Biochemist: Let's start with the surface. The target is a winged helix-turn-helix domain-containing protein from Halobacteria, and the binder is an 80-residue minibinder. What does the binder cover?

Structural biologist: A strongly acidic patch beside a greasy one. Glu22, Asp23, Glu68, Glu74, Glu75, Asp78 and Glu80 of the target supply negative charge, while Trp25, Ile60, Phe61 and Met66 offer hydrophobic surface. Binder helix 1 brings mostly Arg and Lys, plus Leu28 and Met31 against Trp25. Helix 2 adds Phe40, Arg44 and Leu48. Every structure here, and every gain, loss or tie, is a computed estimate, not a measurement.

Biochemist: Here are the two sequences, each numbered from its first residue.
Target: MSRKPARWMCTLDERILEHLSEDPWSTPKYMSRAIKLTASRGRVEERCLMLSQVGLIAPIFNDSNMYEITGEGEEYLDGELDAENRPRPSPRARQDR
Starting binder: MAEPNYLPPGSRRLRRELRTQRKKLRKLFRMLEQGADRAFLRRRLRQLQRVYDRRLAGDDSEEVREIKRMLDEAWRRLNQ

Folding the sequences together gives this model.
């Protein structure tokens, strides 16, 4: 039941994963308005890049700003995946989009 | 031709995949009703069909049959 977050993860990451689990194919702009935690579109976009780099979410196709949760992301939400024991996202994950 | 890799009957992975497929299909139908681009929706539907064919089609549960019906209906609507 308990999730196993990595040290690099923040509260916004949890909200993004939860959102995409219930409402797939969402953009950072849409999520910044829908998620109750105050976060700019740019901040949500940064977290999506990090979450995508480690495989918990994915853009729906190349160059898309629309995301969906992956099977690993669902396992994380269900407490079945230990995010700390996976590769960390690169500091360069926030490259231009 | 890729070989199916069916999820085990009654497994948590199967239940998770069924839940995901249902949510995505419901989103697809909502977007279709809202006038979203049909080429975009067909691409989403092809991906959903692939997952069904590779992971789900071997299961004989009512939940899998419901997913099959939803996929068929989505194709019918998108081919009109």
């Amino acid at each position: 039941m308990s999730r196993k977050p990595a040290r690099w993860m923040c509260t916004l990451d949890e909200r993004i994963l939860e959102h995409l689990s219930e409402d797939p194919w969402s953009t950072p702009k849409y999520m910044s308005r829908a998620i109750k935690l105050t976060a700019s579109r740019g901040r949500v976009e940064e977290r999506c890049l990090m979450l995508s780099q480690v495989g918990l979410i994915a853009p729906i196709f190349n160059d898309s700003n629309m995301y969906e949760i992956t099977g690993e992301g669902e396992e994380y939400l269900d407490g079945e995946l230990d995010a700390e024991n996976r590769p960390r996202p690169s500091p360069r994950a926030r490259q231009d989009r | 031709m890729a070989e199916p890799n069916y999820l085990p009957p009654g497994s948590r992975r199967l239940r998770r995949e069924l839940r995901t497929q249902r949510k995505k299909l419901r989103k697809l139908f909502r977007m279709l009703e809202q006038g979203a681009d049909r080429a975009f929706l067909r691409r989403r539907l092809r991906q959903l069909q692939r997952v069904y064919d590779r992971r789900l089609a071997g299961d004989d549960s009512e939940e899998v049959r419901e997913i099959k019906r939803m996929l068929d209906e989505a194709w019918r609507r998108l081919n009109q």

Biochemist: Arg12 and Arg30 are both on helix 1, and each pairs with a target acid. Would you be able to tell me whether Arg12Asn plus Arg30Ile damages the interface between this binder and the target?

Structural biologist: Yes, binding likely suffers, and by a large margin. Arg12 packs against target Glu80 and forms a salt bridge with it; Asn12 hardly makes contact. Arg30 has a salt bridge to Asp23, and Ile30 has no lasting contact. Both replacements are uncharged, which probably suits an acidic surface poorly, but the pair can't tell us which mutation costs more.

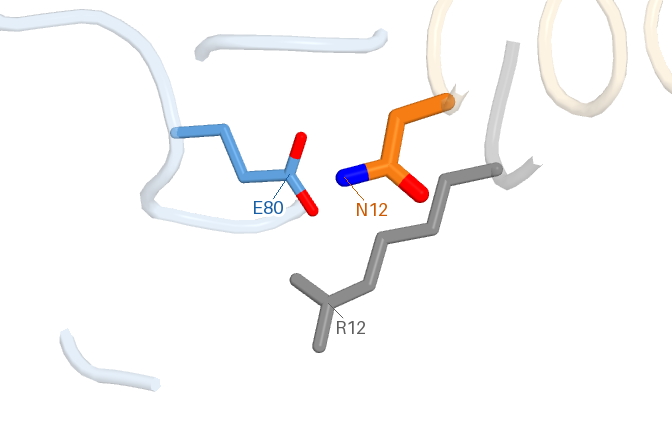
Arg12Asn beside target Glu80, with the old side chain in gray, the new one in orange and the target's residue in blue. Throughout, dashed lines are the polar contacts of just the one model drawn; the description keeps to bonds found in a majority of the models.

Biochemist: Leu28 lies in the middle of helix 1, against target Trp25. Suppose someone swapped in Leu28Arg. Would that be an upgrade for binding?

Structural biologist: No, a downgrade, and a large one in the predictions. Leu28 packs on the Trp25 ring. With Arg28, the model no longer settles on a reliable arrangement, so there are no new contacts to read. A likely reason is that a charged side chain replaces a greasy one facing an aromatic ring.

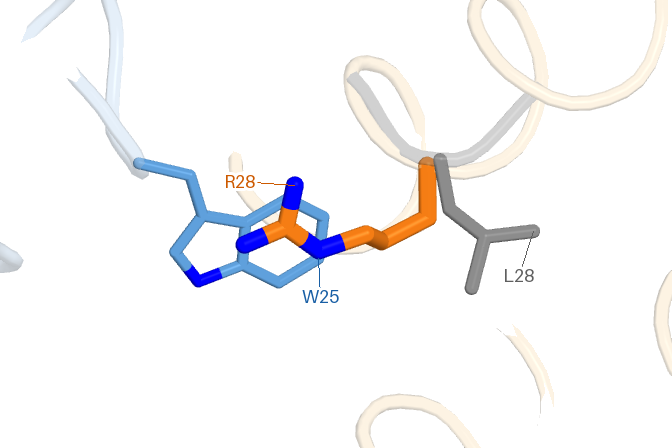
Leu28Arg laid onto the earlier design's pose, near target Trp25.

Biochemist: Next, Arg12Lys together with Lys27Arg, both on helix 1. Lys27 reaches the loop at Asp23, Pro24 and Trp25. Tell me plainly whether this pair helps or harms the binder's binding.

Structural biologist: Harms, with a large predicted drop. In the running best, Lys27 has a salt bridge to Asp23, a hydrogen bond to the backbone of Pro24, and packing on Pro24 and Trp25. Arg12 holds Glu80. The variant's pose is too uncertain to show what replaces any of that. Both mutations keep the positive charge, so charge alone doesn't explain the loss; the bulkier Arg27 may fit the loop badly, but the pair leaves that open.

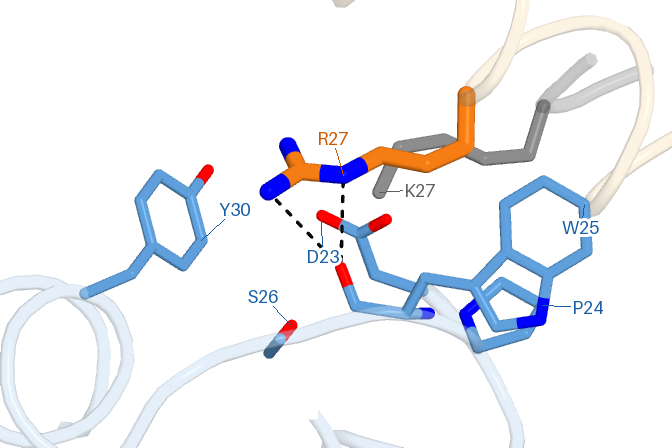
Lys27Arg near target residues Asp23, Pro24, Trp25 and Ser26.

Biochemist: Staying at the Glu80 end of helix 1, rate Arg12Asp with Arg13Gln as a modification to the binder's binding.

Structural biologist: Harmful, most likely, and severely so. Arg12 has its salt bridge to Glu80, while Arg13 only grazes Glu75. The variant gives no dependable pose. Asp12 would put a negative charge near a negative target residue, a plausible source of repulsion, though Gln13 also removes a positive charge and its share is unknown.

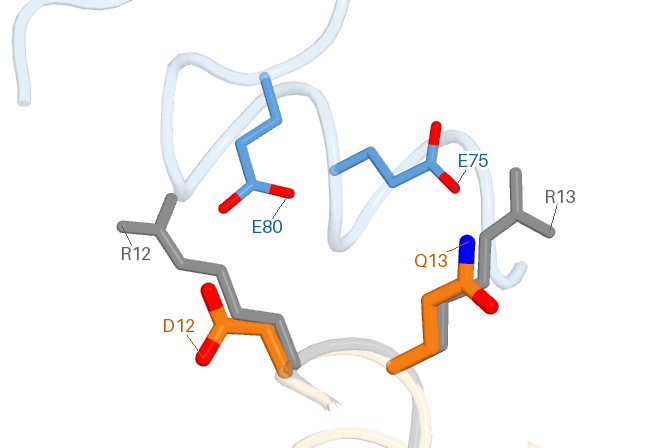
Arg12Asp and Arg13Gln laid onto the earlier design's pose, near target Glu75 and Glu80.

Biochemist: Back to Arg30, this time alone. True or false: Arg30Tyr strengthens binding to the target.

Structural biologist: False; binding gets weaker in the model, by a plain margin. Arg30's one listed contact is the salt bridge to Asp23, and Tyr30 finds no steady partner. The aromatic ring probably can't make up for the lost charge here.

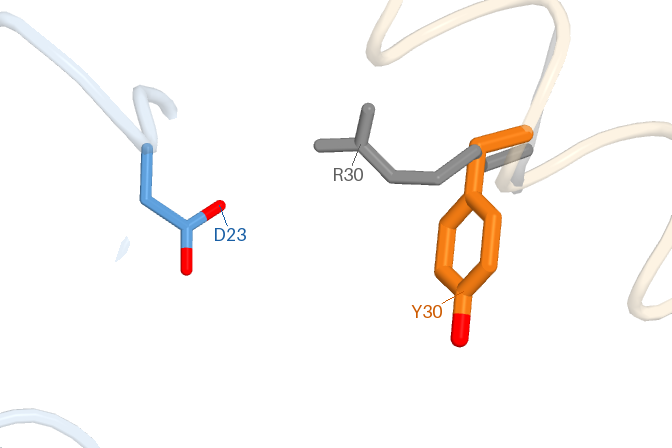
Arg30Tyr near target Asp23.

Biochemist: Now helix 2. Arg44 packs on target Trp25 and Ile60. Would you be able to tell me whether Arg44Met damages the interface?

Structural biologist: No, it likely benefits binding, so Met44 joins the running best. It keeps the packing on Trp25 and Ile60 and adds Phe61. Binder residues Phe40 and Arg43 also gain packing on Phe61, and Lys23 on Ser21. An uncharged, flexible side chain probably suits this greasy patch better than Arg.

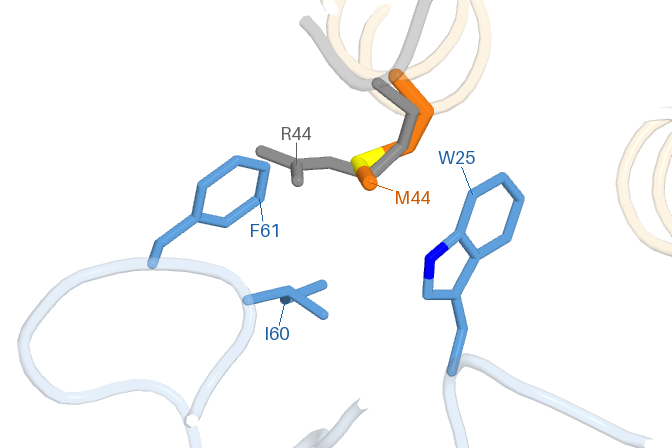
Arg44Met near target Trp25, Ile60 and Phe61.

Biochemist: With Met44 in place, suppose someone swapped in Arg12Lys and Gln47Val. Gln47 is on helix 2, touching Ile60 and Phe61 only lightly. Would that be an upgrade for binding?

Structural biologist: No, more of a wash by prediction, and the running best stays as it is. Lys12 keeps the salt bridge to Glu80 but not the packing, and Val47 loses the light contacts. Retained charge at position 12 may be what matters there. It also hints that Arg12Lys wasn't the main problem when paired with Lys27Arg, though that test was made before Met44.

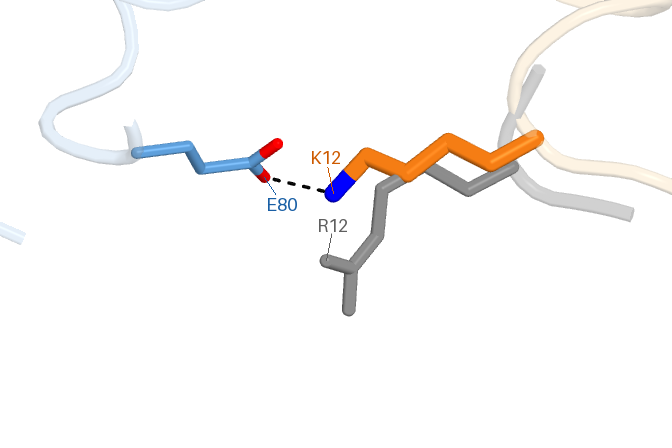
Arg12Lys near target Glu80.

Biochemist: Lys27 again, on its own. Tell me plainly whether Lys27Tyr helps or harms the binder's binding.

Structural biologist: Harms, and the predicted loss is large. Lys27 still has its salt bridge to Asp23, its hydrogen bond to the Pro24 backbone, and its packing around the loop. No trustworthy pose emerges with Tyr27. Tyr is bulky and lacks the positive charge that pairs with Asp23, so either feature could be to blame.

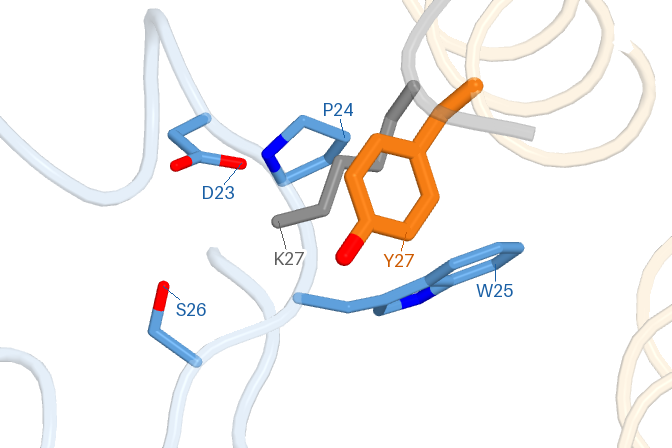
Lys27Tyr near target Asp23, Pro24, Trp25 and Ser26.

Biochemist: One turn earlier, Lys24 packs on Pro24 and Trp25 and pairs with Glu68. Rate Lys24Tyr as a modification to the binder's binding.

Structural biologist: Harmful, most likely, and by a wide margin, even though the contacts look respectable. Tyr24 still packs on Pro24 and Trp25, and it touches Glu68 and hydrogen-bonds to it. But the Lys24 salt bridge is gone, and so is the one from Arg19 to Asp78. Lys23 trades its Glu22 partner for Glu74. A hydrogen bond probably doesn't replace a full charge here, though the contacts alone don't account for so large a drop.

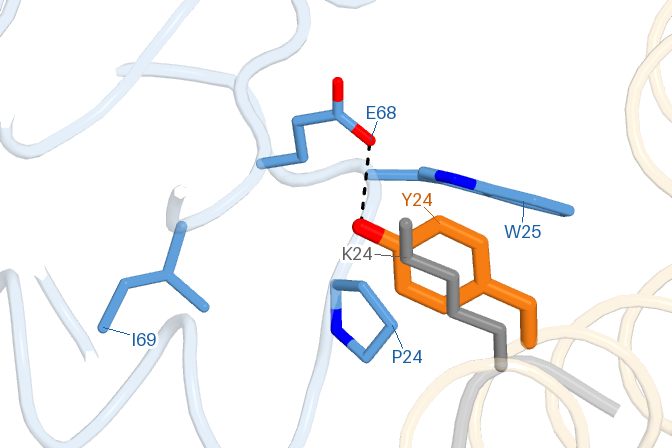
Lys24Tyr near target Pro24, Trp25 and Glu68.

Biochemist: Arg16 faces a cluster of acids: Glu74, Glu75, Asp78 and Glu80. True or false: Arg16His combined with Lys24Glu strengthens binding to the target.

Structural biologist: False; binding gets much weaker in the predictions. Arg16 has salt bridges to Glu75, Asp78 and Glu80, and Lys24 has one to Glu68. The variant has no reliable pose. Glu24 would set like charges near each other, and His16 carries less positive charge than Arg at neutral pH. Either could hurt, and the pair doesn't separate them.

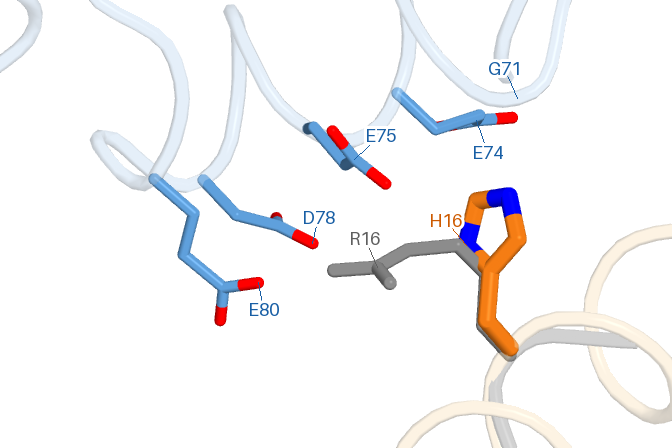
Arg16His laid onto the earlier design's pose, near target Glu74, Glu75, Asp78 and Glu80.

Biochemist: On helix 2, Leu48 packs on Trp25. Would you be able to tell me whether Leu48Ala damages the interface?

Structural biologist: Yes, binding likely suffers, plainly though not drastically. Ala48 no longer has steady contact with Trp25, and Lys27 loses its packing on Pro24. The likely reason is size: Ala is too short to fill the space Leu occupied.

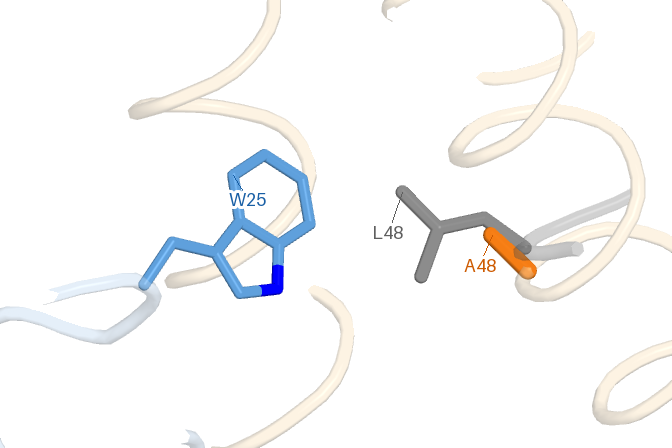
Leu48Ala near target Trp25.

Biochemist: Suppose someone swapped in Arg16Phe, by itself. Would that be an upgrade for binding?

Structural biologist: No, a downgrade by prediction, of moderate size. Phe16 still packs on Glu74 and Glu75, but all three salt bridges, to Glu75, Asp78 and Glu80, are gone. A greasy ring among acids is probably a poor trade for a positive charge.

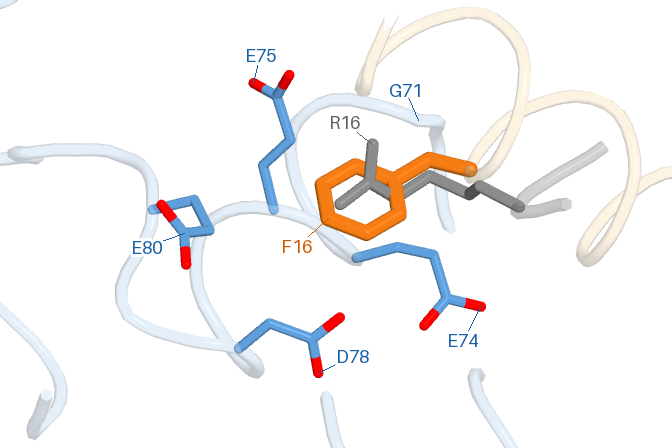
Arg16Phe near target Glu74, Glu75, Asp78 and Glu80.

Biochemist: Arg19 pairs with Asp78, and Lys23 with Glu22. Tell me plainly whether Arg19His plus Lys23His helps or harms the binder's binding.

Structural biologist: Harms, by a plain predicted margin. His19 swaps the Asp78 salt bridge for a hydrogen bond to Ser21. His23 keeps only packing on Glu22, losing the salt bridge there and the hydrogen bonds to Ser21. His is mostly uncharged at neutral pH, which likely weakens both positions, but their shares can't be divided.

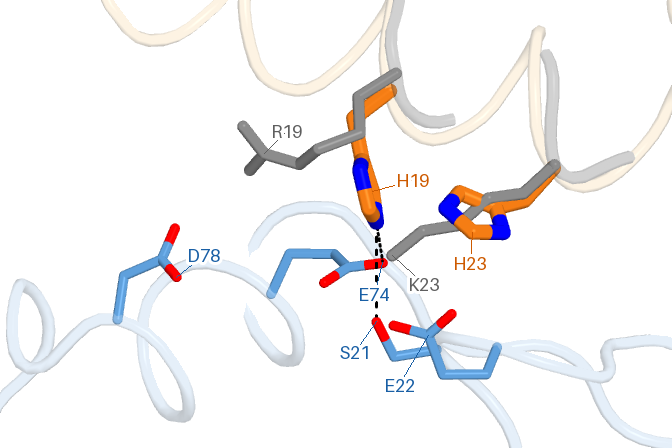
Lys23His and Arg19His near target Ser21, Glu22, Glu74 and Asp78.

Biochemist: Here's a quieter pair. Met1 is in the N-terminal loop, away from the target, and Thr20 on helix 1 only brushes Glu74. Rate Met1Gln with Thr20Ser as a modification to the binder's binding.

Structural biologist: Beneficial, most likely, so both mutations enter the running best. The contacts don't explain it. Neither new residue has a steady target contact, and a few neighbouring ones vanish: Arg16 to Glu75, Lys23's hydrogen bond to the Ser21 side chain, and Lys27's packing on Pro24. I'd take the gain with caution and credit neither mutation alone.

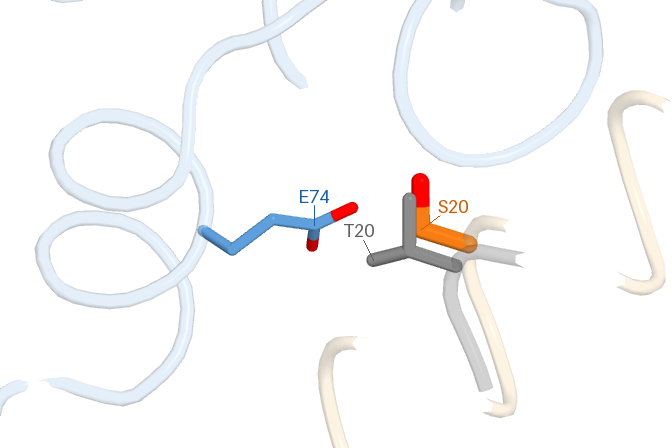
Thr20Ser near target Glu74.

Biochemist: Arg30 once more, still paired with Asp23. True or false: Arg30Gly strengthens binding to the target.

Structural biologist: False; binding is essentially unchanged in the model, so Arg30 stays. Gly30 has no side chain to reach Asp23, yet losing that salt bridge costs little. So the drop with Tyr30 may owe something to its bulk as well as to the missing charge.

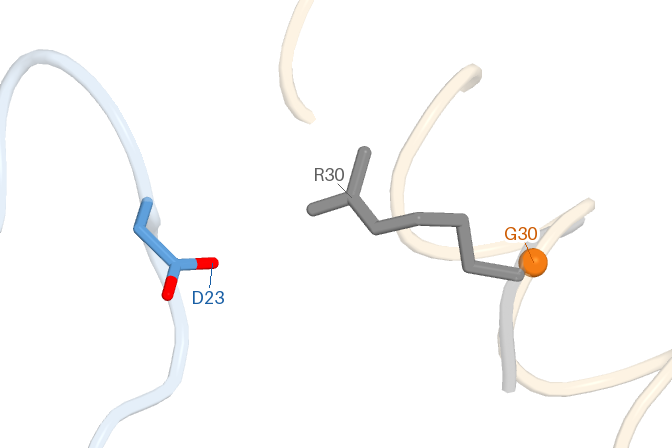
Arg30Gly near target Asp23.

Biochemist: Two mutations on helix 2, both at the greasy patch: Met44Leu and Leu48Val. Would you be able to tell me whether they damage the interface?

Structural biologist: No, together they likely benefit binding, and both are carried forward. Leu44 keeps the packing on Trp25, Ile60 and Phe61, and Val48 still packs on Trp25. Nearby, Gln47 gains a hydrogen bond to the Ile60 backbone and packing on Phe61, and Arg13 gains a salt bridge to Glu75. Both new side chains stay hydrophobic, and the branched shapes may fit a little better, but the pair can't be split.

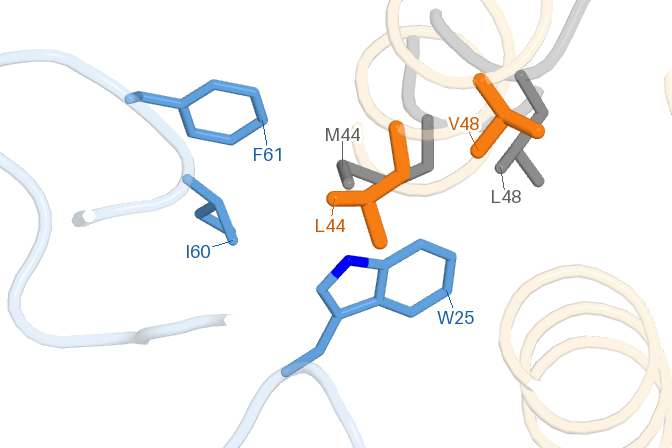
Met44Leu and Leu48Val near target Trp25, Ile60 and Phe61.

Biochemist: Arg13 now pairs with Glu75, while Arg50 on helix 2 has no steady target contact. Suppose someone swapped in Arg13Ala and Arg50Ala. Would that be an upgrade for binding?

Structural biologist: No, more of a wash in the predictions, and the running best keeps both Arg residues. Ala13 loses the Glu75 salt bridge, and Arg16 loses its link to Glu80. Other positive residues nearby probably cover for them.

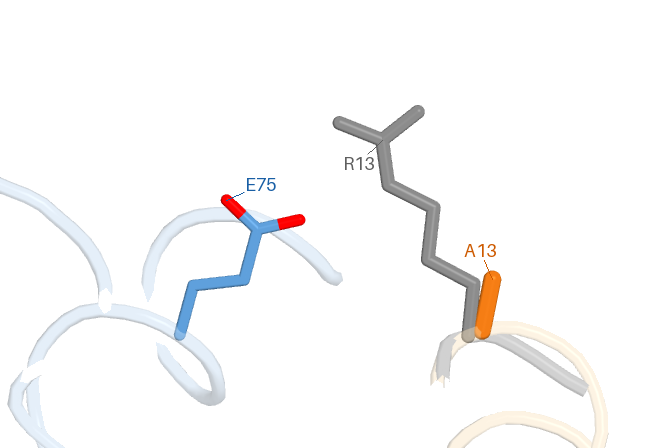
Arg13Ala near target Glu75.

Biochemist: So which design finishes on top?

Structural biologist: The one with Met1Gln, Thr20Ser, Arg44Leu and Leu48Val relative to the start. It is predicted to bind far better than the starting design, with a confident modelled interface, though whether it really binds is unknown.
Final binder: QAEPNYLPPGSRRLRRELRSQRKKLRKLFRMLEQGADRAFLRRLLRQVQRVYDRRLAGDDSEEVREIKRMLDEAWRRLNQ

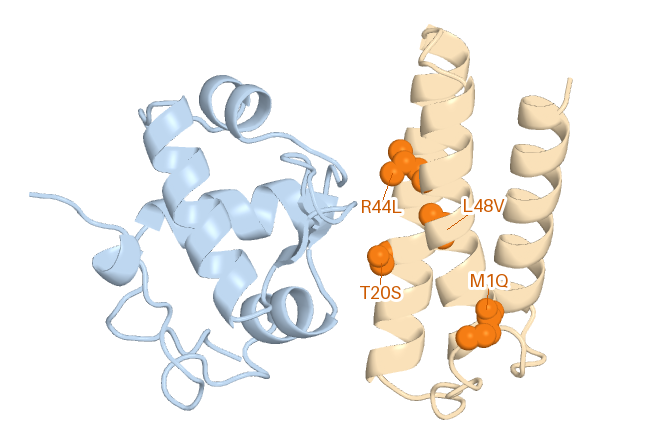
The whole final complex, with the target in pale blue, the binder in pale orange and the side chains that differ from the start as orange spheres.

Biochemist: What does this target want from a binder, then?

Structural biologist: The predictions favor two kinds of side chain. Along helix 1, they favor positive charge facing the acids. Arg16 and Lys24 each look worse when replaced singly by an aromatic residue, and Lys27 tolerates neither Tyr nor, it seems, Arg, although Arg was tested only in a pair. Position 12 appears to accept Lys, while Asn and Asp appeared only in losing pairs. Keep Arg19 and Lys23 too, with the same doubt, since they were changed together.

Around Trp25, Ile60 and Phe61, the predictions favor hydrophobic side chains. Leu28 should not become Arg. Position 44 does better with Met than Arg, and Leu does well there alongside Val48. Position 48 needs more bulk than Ala. Phe40 and Met31 also pack here, but neither was varied.

Some charges matter less: Arg30 can become Gly at little predicted cost, though not Tyr, and Arg13 and Arg50 can both become Ala. Above all, avoid negative charge facing the acids, and don't judge a mutation by its contacts alone: Tyr24 keeps plenty and still fares badly.